# Side-chain swaps in a minibinder against a Psychrobacter DUF1795 protein

The target, a DUF1795 domain-containing protein from Psychrobacter: MKKTVAFACLVGLSQLAVSQTALAKEYCNSRFDYCVDVPSQLKWMPESTNGDGRHFKLANSPAEILIYGSHGPSVLDYTDQQYLAAQKRDYHANTVVTYERKKGSTYTVSGYDENGRIYYHVIKVKNGTQAQLAFNYPKSEKQKMDRIVGQMARSFKLY

The starting minibinder, 84 residues long: MKKIELTNEEIEKILLKFHKDSIAYPEQKLFVKREIKEISEEKGLTREEMIEKIYKLLLAFNFVAEDPEETKKEIDELIDEVKK

Backbone model:
Amino acid sequence: MKKTVAFACLVGLSQLAVSQTALAKEYCNSRFDYCVDVPSQLKWMPESTNGDGRHFKLANSPAEILIYGSHGPSVLDYTDQQYLAAQKRDYHANTVVTYERKKGSTYTVSGYDENGRIYYHVIKVKNGTQAQLAFNYPKSEKQKMDRIVGQMARSFKLY
Amino acid sequence: MKKIELTNEEIEKILLKFHKDSIAYPEQKLFVKREIKEISEEKGLTREEMIEKIYKLLLAFNFVAEDPEETKKEIDELIDEVKK
């Protein structure tokens, strides 16, 4: 008597992968050998005069987006791990840390900065060089920024 | 001149003279202040050695251009100025 089975199944698998690479352009810094994929909605501000890095800007937003490198570890005579430990100590002393993860040569940390803005910072170290990807923005910008932060942080590499 | 310990307020006054055009300054200011304070408190340094370490730190974060003789002279003068 009832056999109306079965059409209900399966839907859902057709939207699982959307490539974002066509919507982003890669920035590589030749001085410090780091790269990041920059989502197309961001304006590229000029690279700094000495070639350390640059800001990116989201239209109609006060969000601050920065990437740069330095020879901080080697000049300070720190090992790469000592440099990350010193950075971690500084974040705990000067900010409200709500999330952190240290994995190998990468320290990721987020929370609230001294001005009450959300920050999300990624620091990578390699062979006495560091690079930092940094986002600072008001809580009101969180919805706009979450995807940008995730996309850029995932693509950020120090070679 | 003898090496001299610096307070956080004195260090901030010194950094205000050097942060021009530094892309790293907003993100590394507090870290650099802590490192300068520790350098100024490090036992066994001469004043010249302390100034050399401060110069290298400022250079590492692009707070200054690579001009060691002029910059170290300026650091030395600023230390005296903030202690007045």

The target's site spans a strand surface (H55, L66, Y68, A134), a polar loop (S48 to D52) and helical patches around V75 and D90. The binder meets it with helices 2 and 3 and the loop after helix 3.

Each effect rests on a model's rating of the interface, so structures and outcomes alike are computed, not measured. Every swap is in the binder and is made on the running best, initially the starting design.

## Variant 1

Problem: E38 in helix 2 forms a salt bridge with target R89, and loop residue N62 hydrogen-bonds to target D52. What do E38Y and N62D do together?

Solution: Predicted affinity falls sharply, and no reliable pose emerges. Losing the salt bridge or placing an acid beside target D52 could each be responsible.

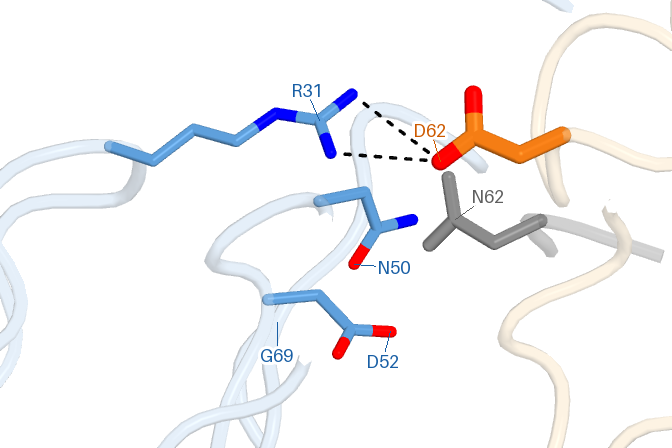
N62D, with the old side chain gray, the new one orange, and target R31, N50, D52 and G69 blue. Each close-up shows one of several predicted models, with close polar atoms joined by dashes; the description keeps to bonds found in a majority of the models.

## Variant 2

Problem: F61 in helix 3 rests against target G72 and Y83. How does F61N fare?

Solution: It is predicted to stabilize the complex and joins the running best. N61 has no lasting target contact, but the binder shifts. Its D21 gains a backbone hydrogen bond with target N50, and its I23 and L30 reach target D52 and E114, while hydrogen bonds to target H121 and Q87 disappear. Removing the ring may let the binder settle better overall.

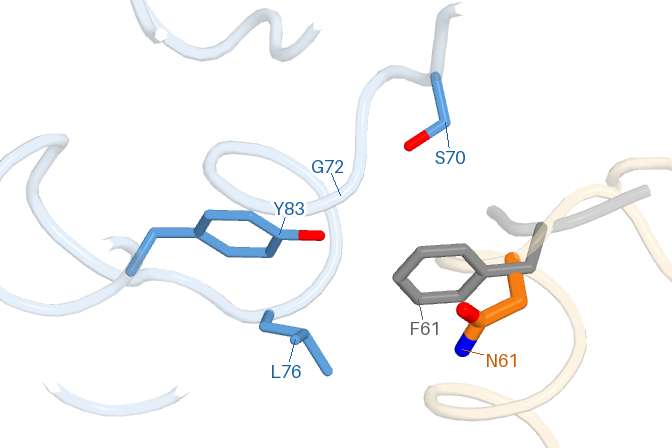
F61N beside target S70, G72, L76 and Y83.

## Variant 3

Problem: N62 now hydrogen-bonds to target D52 and the backbone of target G69, and touches target S70. What follows from N62H?

Solution: The predicted effect is strongly negative. The binder cannot be placed with confidence, but a ring plausibly fits poorly where a compact amide serves two hydrogen-bond partners.

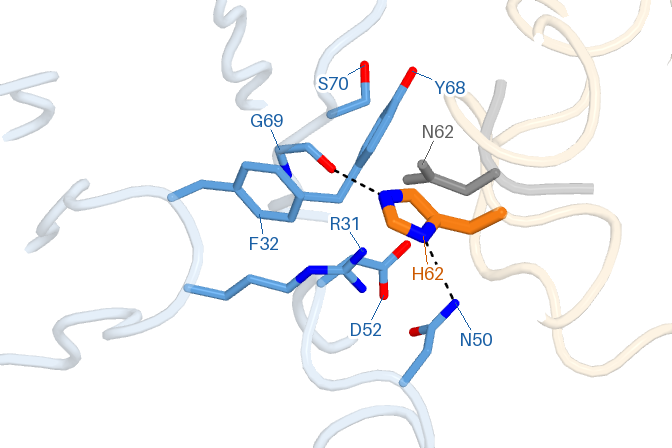
N62H among target R31, F32, N50, D52, Y68, G69 and S70.

## Variant 4

Problem: K56 in helix 3 only grazes target V75 and L76. What does K56W do?

Solution: It is expected to hurt badly and yields no dependable pose. The neighbouring target residues are hydrophobic, but tryptophan may be too bulky, or lysine may contribute something its contacts do not reveal.

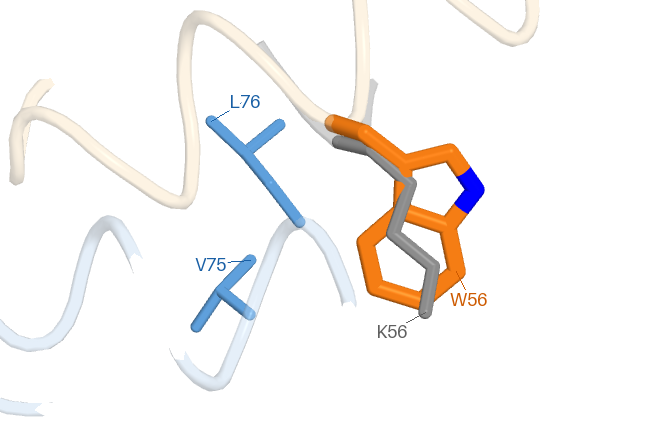
K56W near target V75 and L76.

## Variant 5

Problem: K56S puts a small polar residue in place of that same lysine, at the fringe of target V75 and L76. What happens?

Solution: Predicted affinity falls steeply. Serine still skims both residues, while binder D21 and F31 lose target N50 and Y91, respectively. Bulk cannot explain both K56 results, so lysine's charge or helix preference may matter. The local contacts leave this open.

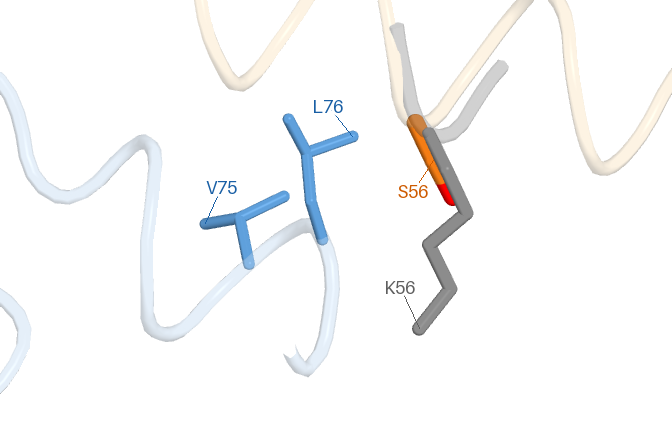
K56S near target V75 and L76.

## Variant 6

Problem: P26 in helix 2 has no persistent target contact. What is the effect of P26L?

Solution: Predicted affinity rises, and the swap is carried forward. L26 also lacks a steady partner, but binder I23 and A24 gain backbone hydrogen bonds to target D52, and binder D21 trades target N50 for T49. Proline restricts the backbone, so replacing it may let this stretch align with the target's loop.

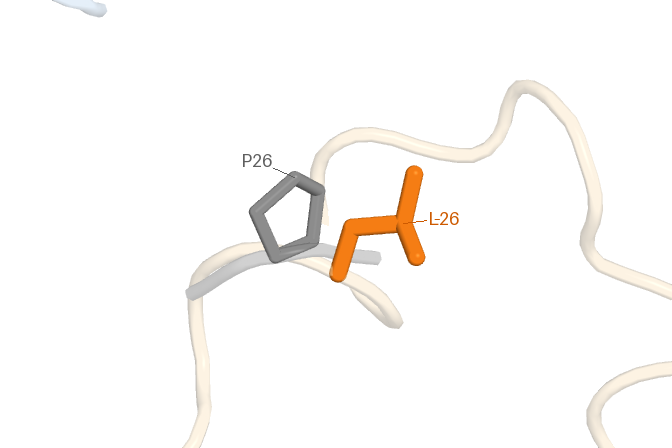
P26L, with the old binder laid onto the new pose and no target residue close enough to draw.

## Variant 7

Problem: E27 in helix 2 touches target L66, and A60 in helix 3 sits against target V75 and L76. How do E27L and A60H fare?

Solution: The pair is predicted to destabilize the complex greatly. L27 meets target Y68, Q132 and A134. H60 contacts target H71 and V75 and makes a backbone hydrogen bond to target S70, but leaves target L76. Crowding by histidine is plausible, though neither swap is isolated.

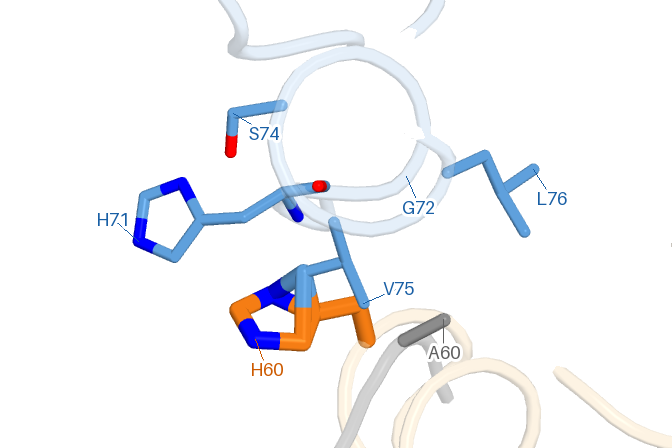
A60H beside target H71, G72, S74, V75 and L76.

## Variant 8

Problem: L30 in helix 2 lies against target D90, Y91 and N94, while K83 in helix 4 has no regular target partner. What do L30K and K83E bring?

Solution: They bring a large fall in predicted affinity. K30 forms a salt bridge with target E114 and touches target N94 and T95, while E83 stays unengaged. Binder R34 also ends up near the like-charged target R89. The new bridge may not repay the lost leucine packing, although K83E could contribute too.

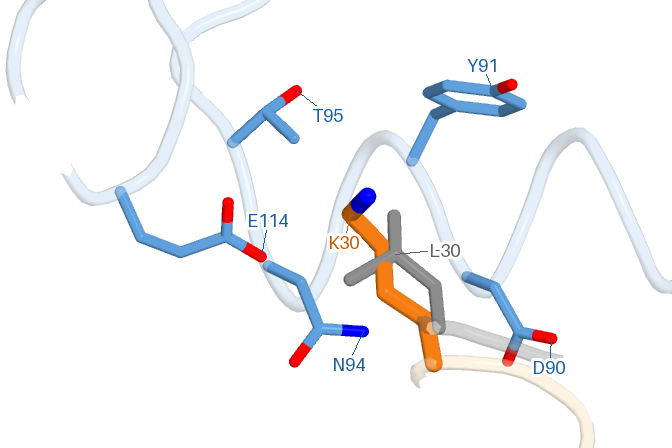
L30K with target D90, Y91, N94, T95 and E114.

## Variant 9

Problem: A60 nestles against target V75 and L76. What does A60Q do alone?

Solution: The swap is expected to hurt severely. Q60 keeps only target V75, binder L59 loses that same residue, and binder I23 loses target S48. The space seems suited to a methyl group, with a longer polar chain disturbing the packing nearby.

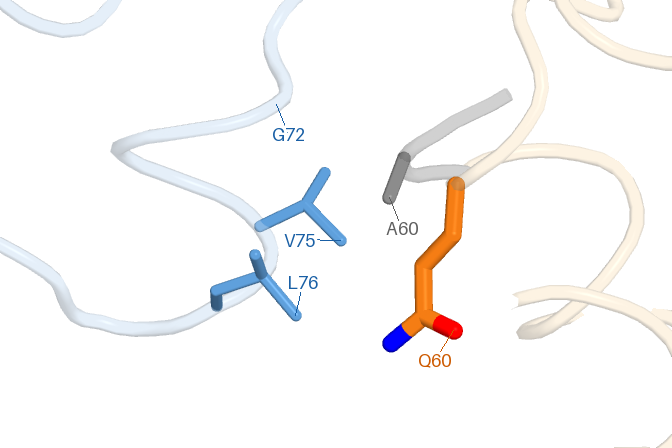
A60Q beside target G72, V75 and L76.

## Variant 10

Problem: E27 leans on target L66. How does E27F compare?

Solution: Predicted affinity is essentially unchanged, and the running best stays. F27 covers target L66, Y68, H121 and A134, while binder I23 loses target S48. The surface apparently accepts a ring, but broader contact need not bring a gain.

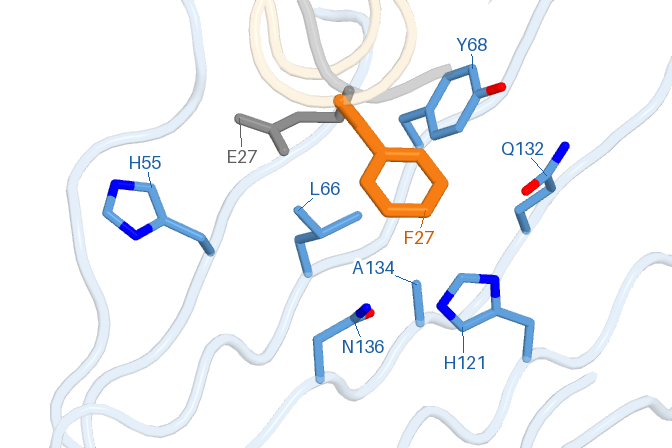
E27F with target H55, L66, Y68, H121, Q132, A134 and N136.

## Variant 11

Problem: M50 in helix 3 has no consistent target contact. N62 hydrogen-bonds with target R31, D52 and G69 and touches target F32 and S70. What comes of M50Q with N62D?

Solution: The predicted effect is heavily negative, with no trustworthy pose. Aspartate lacks asparagine's side-chain hydrogen-bond donor and may repel target D52. M50Q might separately disturb the binder's fold.

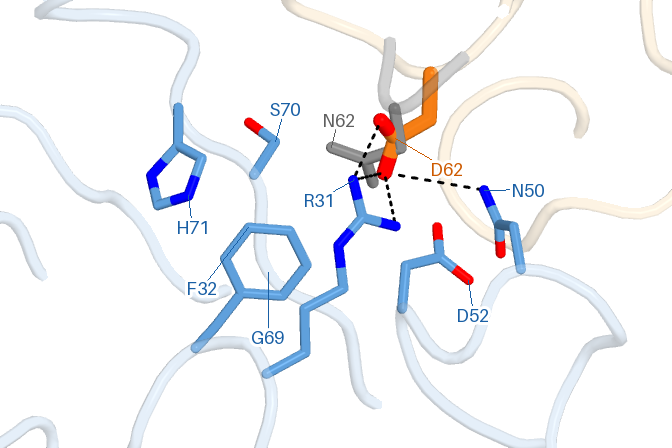
N62D among target R31, F32, N50, D52, G69, S70 and H71.

## Variant 12

Problem: N62 lies next to target F32 while bonding to target R31, D52 and G69. What does N62F do?

Solution: It is predicted to destabilize the complex severely, and the pose becomes uncertain. Phenylalanine is larger and its side chain offers no ordinary hydrogen bonds, again suggesting that this position needs a small amide.

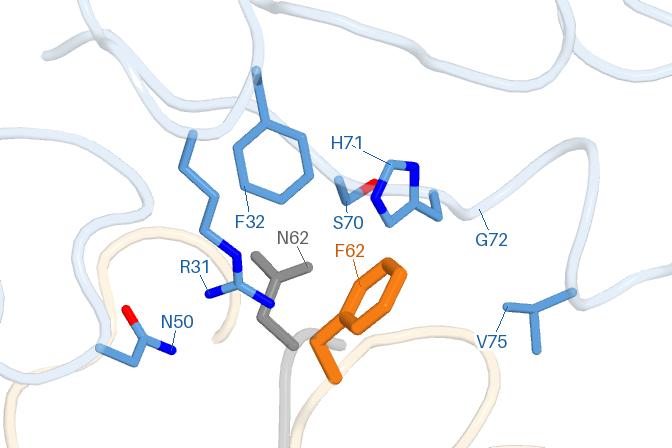
N62F among target R31, F32, N50, S70, H71, G72 and V75.

## Variant 13

Problem: L59 in helix 3 touches target V75, and N62 links target R31, D52 and G69. How do L59Q and N62E fare?

Solution: Predicted affinity falls a long way. Q59 still touches target V75. E62 gains a salt bridge to target R31 and a hydrogen bond to target N50, but gives up target D52 and G69. The original network probably matters more, though L59Q may share the cost.

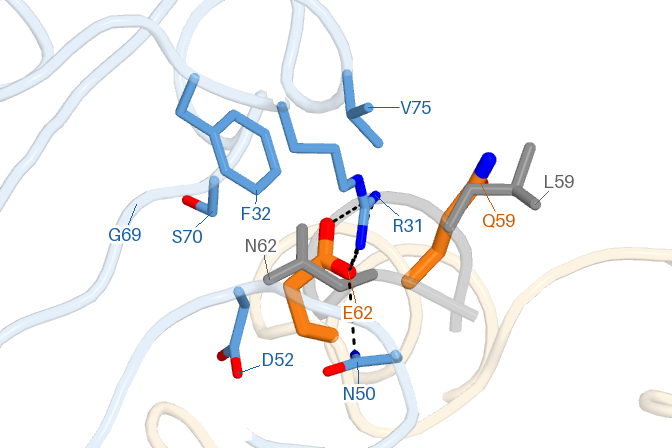
N62E and L59Q with target R31, F32, N50, D52, G69, S70 and V75.

## Variant 14

Problem: L30 contacts target D90, Y91 and N94, and L59 contacts target V75. What follows from L30N with L59F?

Solution: The pair is expected to hurt. N30 exchanges that packing for a hydrogen bond to target E114, F59 stays on target V75, and binder E27 regains target H121 and A134. As with L30K, a polar link may be a poor substitute for leucine packing, but the second swap clouds the inference.

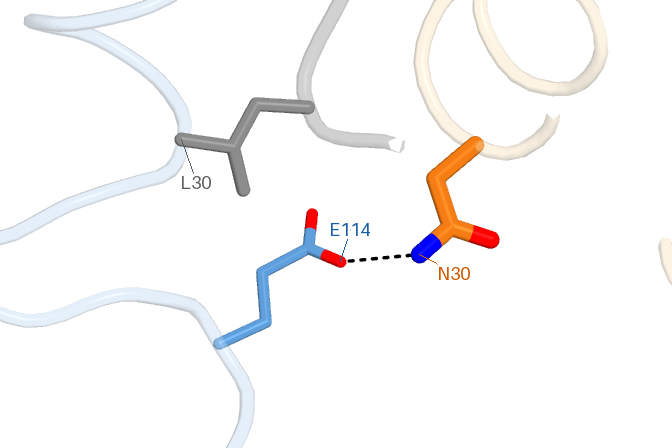
L30N near target E114, with the old binder laid onto the new pose.

## Variant 15

Problem: Loop residue I4 has no stable target contact, and E27 rests on target L66. What do I4V and E27I do?

Solution: The predicted effect is positive, and both enter the running best. I27 lies against target L66, Y68 and A134, while V4 remains unengaged. Binder L26 reaches target L66, and binder F31 gains target Y91 and N94. A branched hydrophobic residue probably suits this largely nonpolar surface, though E27I is not tested alone.

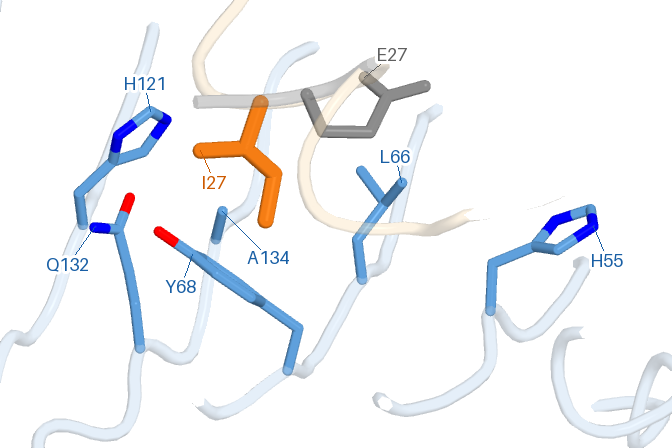
E27I with target H55, L66, Y68, H121, Q132 and A134.

## Variant 16

Problem: A24 in helix 2 touches target Y68, and A60 touches target G72, V75 and L76. They make backbone hydrogen bonds to target D52 and S70, respectively. What happens with A24N and A60H?

Solution: Predicted affinity falls sharply. The binder shifts, leaving N24 without a steady partner and H60 just brushing target S70, V75 and L76. Binder I23 and Q28 lose hydrogen bonds to target D52 and Y68. Either larger side chain could be prying the surfaces apart.

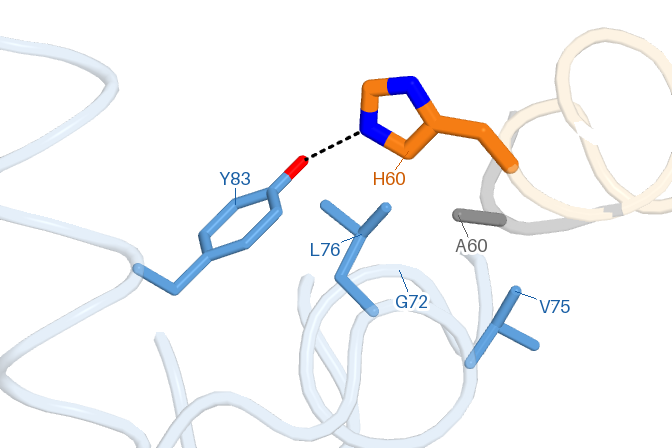
A60H beside target G72, V75, L76 and Y83.

## Variant 17

Problem: A24 sits against target Y68, with its backbone bonded to target D52. What does A24M do alone?

Solution: It is predicted to destabilize the complex greatly. In a shifted pose, M24 scarcely reaches target N50 and D52, binder I23 loses target D52 and Y68, and binder F31 moves onto target L66 and A134. With both polar and nonpolar replacements faring poorly, size is the likely limit.

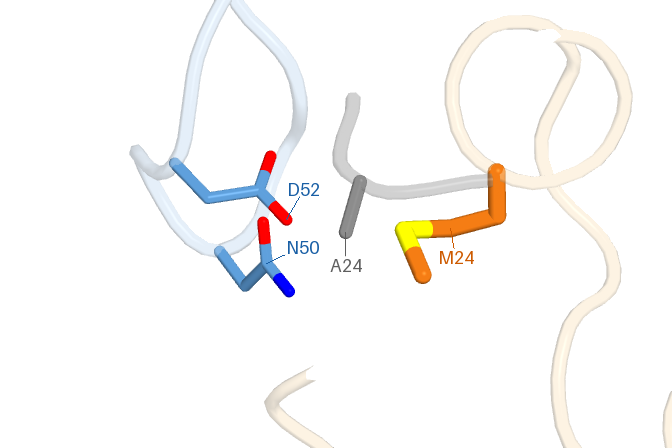
A24M near target N50 and D52, with the old binder laid onto the new pose.

## What this target wants

The overall best is variant 15, carrying I4V, P26L, E27I and F61N. Its interface is modelled confidently, and its predicted affinity is far above that of the start.

Its sequence: MKKVELTNEEIEKILLKFHKDSIAYLIQKLFVKREIKEISEEKGLTREEMIEKIYKLLLANNFVAEDPEETKKEIDELIDEVKK

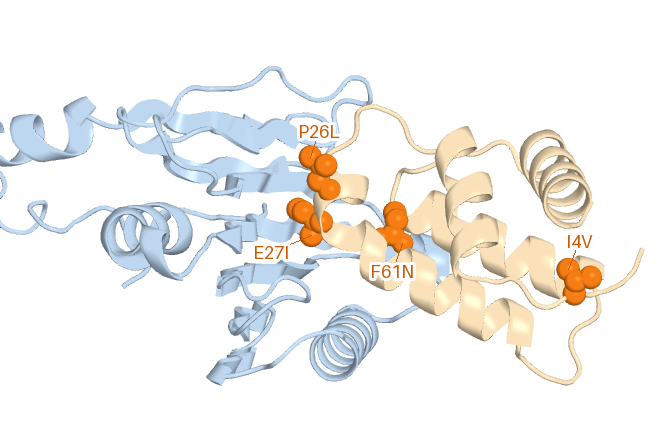
The final complex, with the target pale blue, the binder pale orange and side chains that differ from the start as orange spheres.

The predictions favor a hydrophobic face on binder helix 2. Its I23, L26 and I27 cover the target's strands around L66 and Y68, and its L30 and F31 meet the target's helix around N94. Alanine is preferred at binder positions 24 and 60, probably because it lets the backbone approach target D52 and S70, while binder L59 adds packing on target V75.

Among the binder's polar residues, the predictions most clearly favor asparagine at 62, bonded to target D52 and G69. Binder D21 and Q28 add hydrogen bonds to target T49 and Y68, and lysine is preferred at 56 for reasons that remain unclear.

They weigh against proline at binder position 26, phenylalanine at 61, larger side chains at 24 or 60, and rings at 62. On the weaker evidence of paired swaps, they also disfavor acids at 62 and polar residues at 30.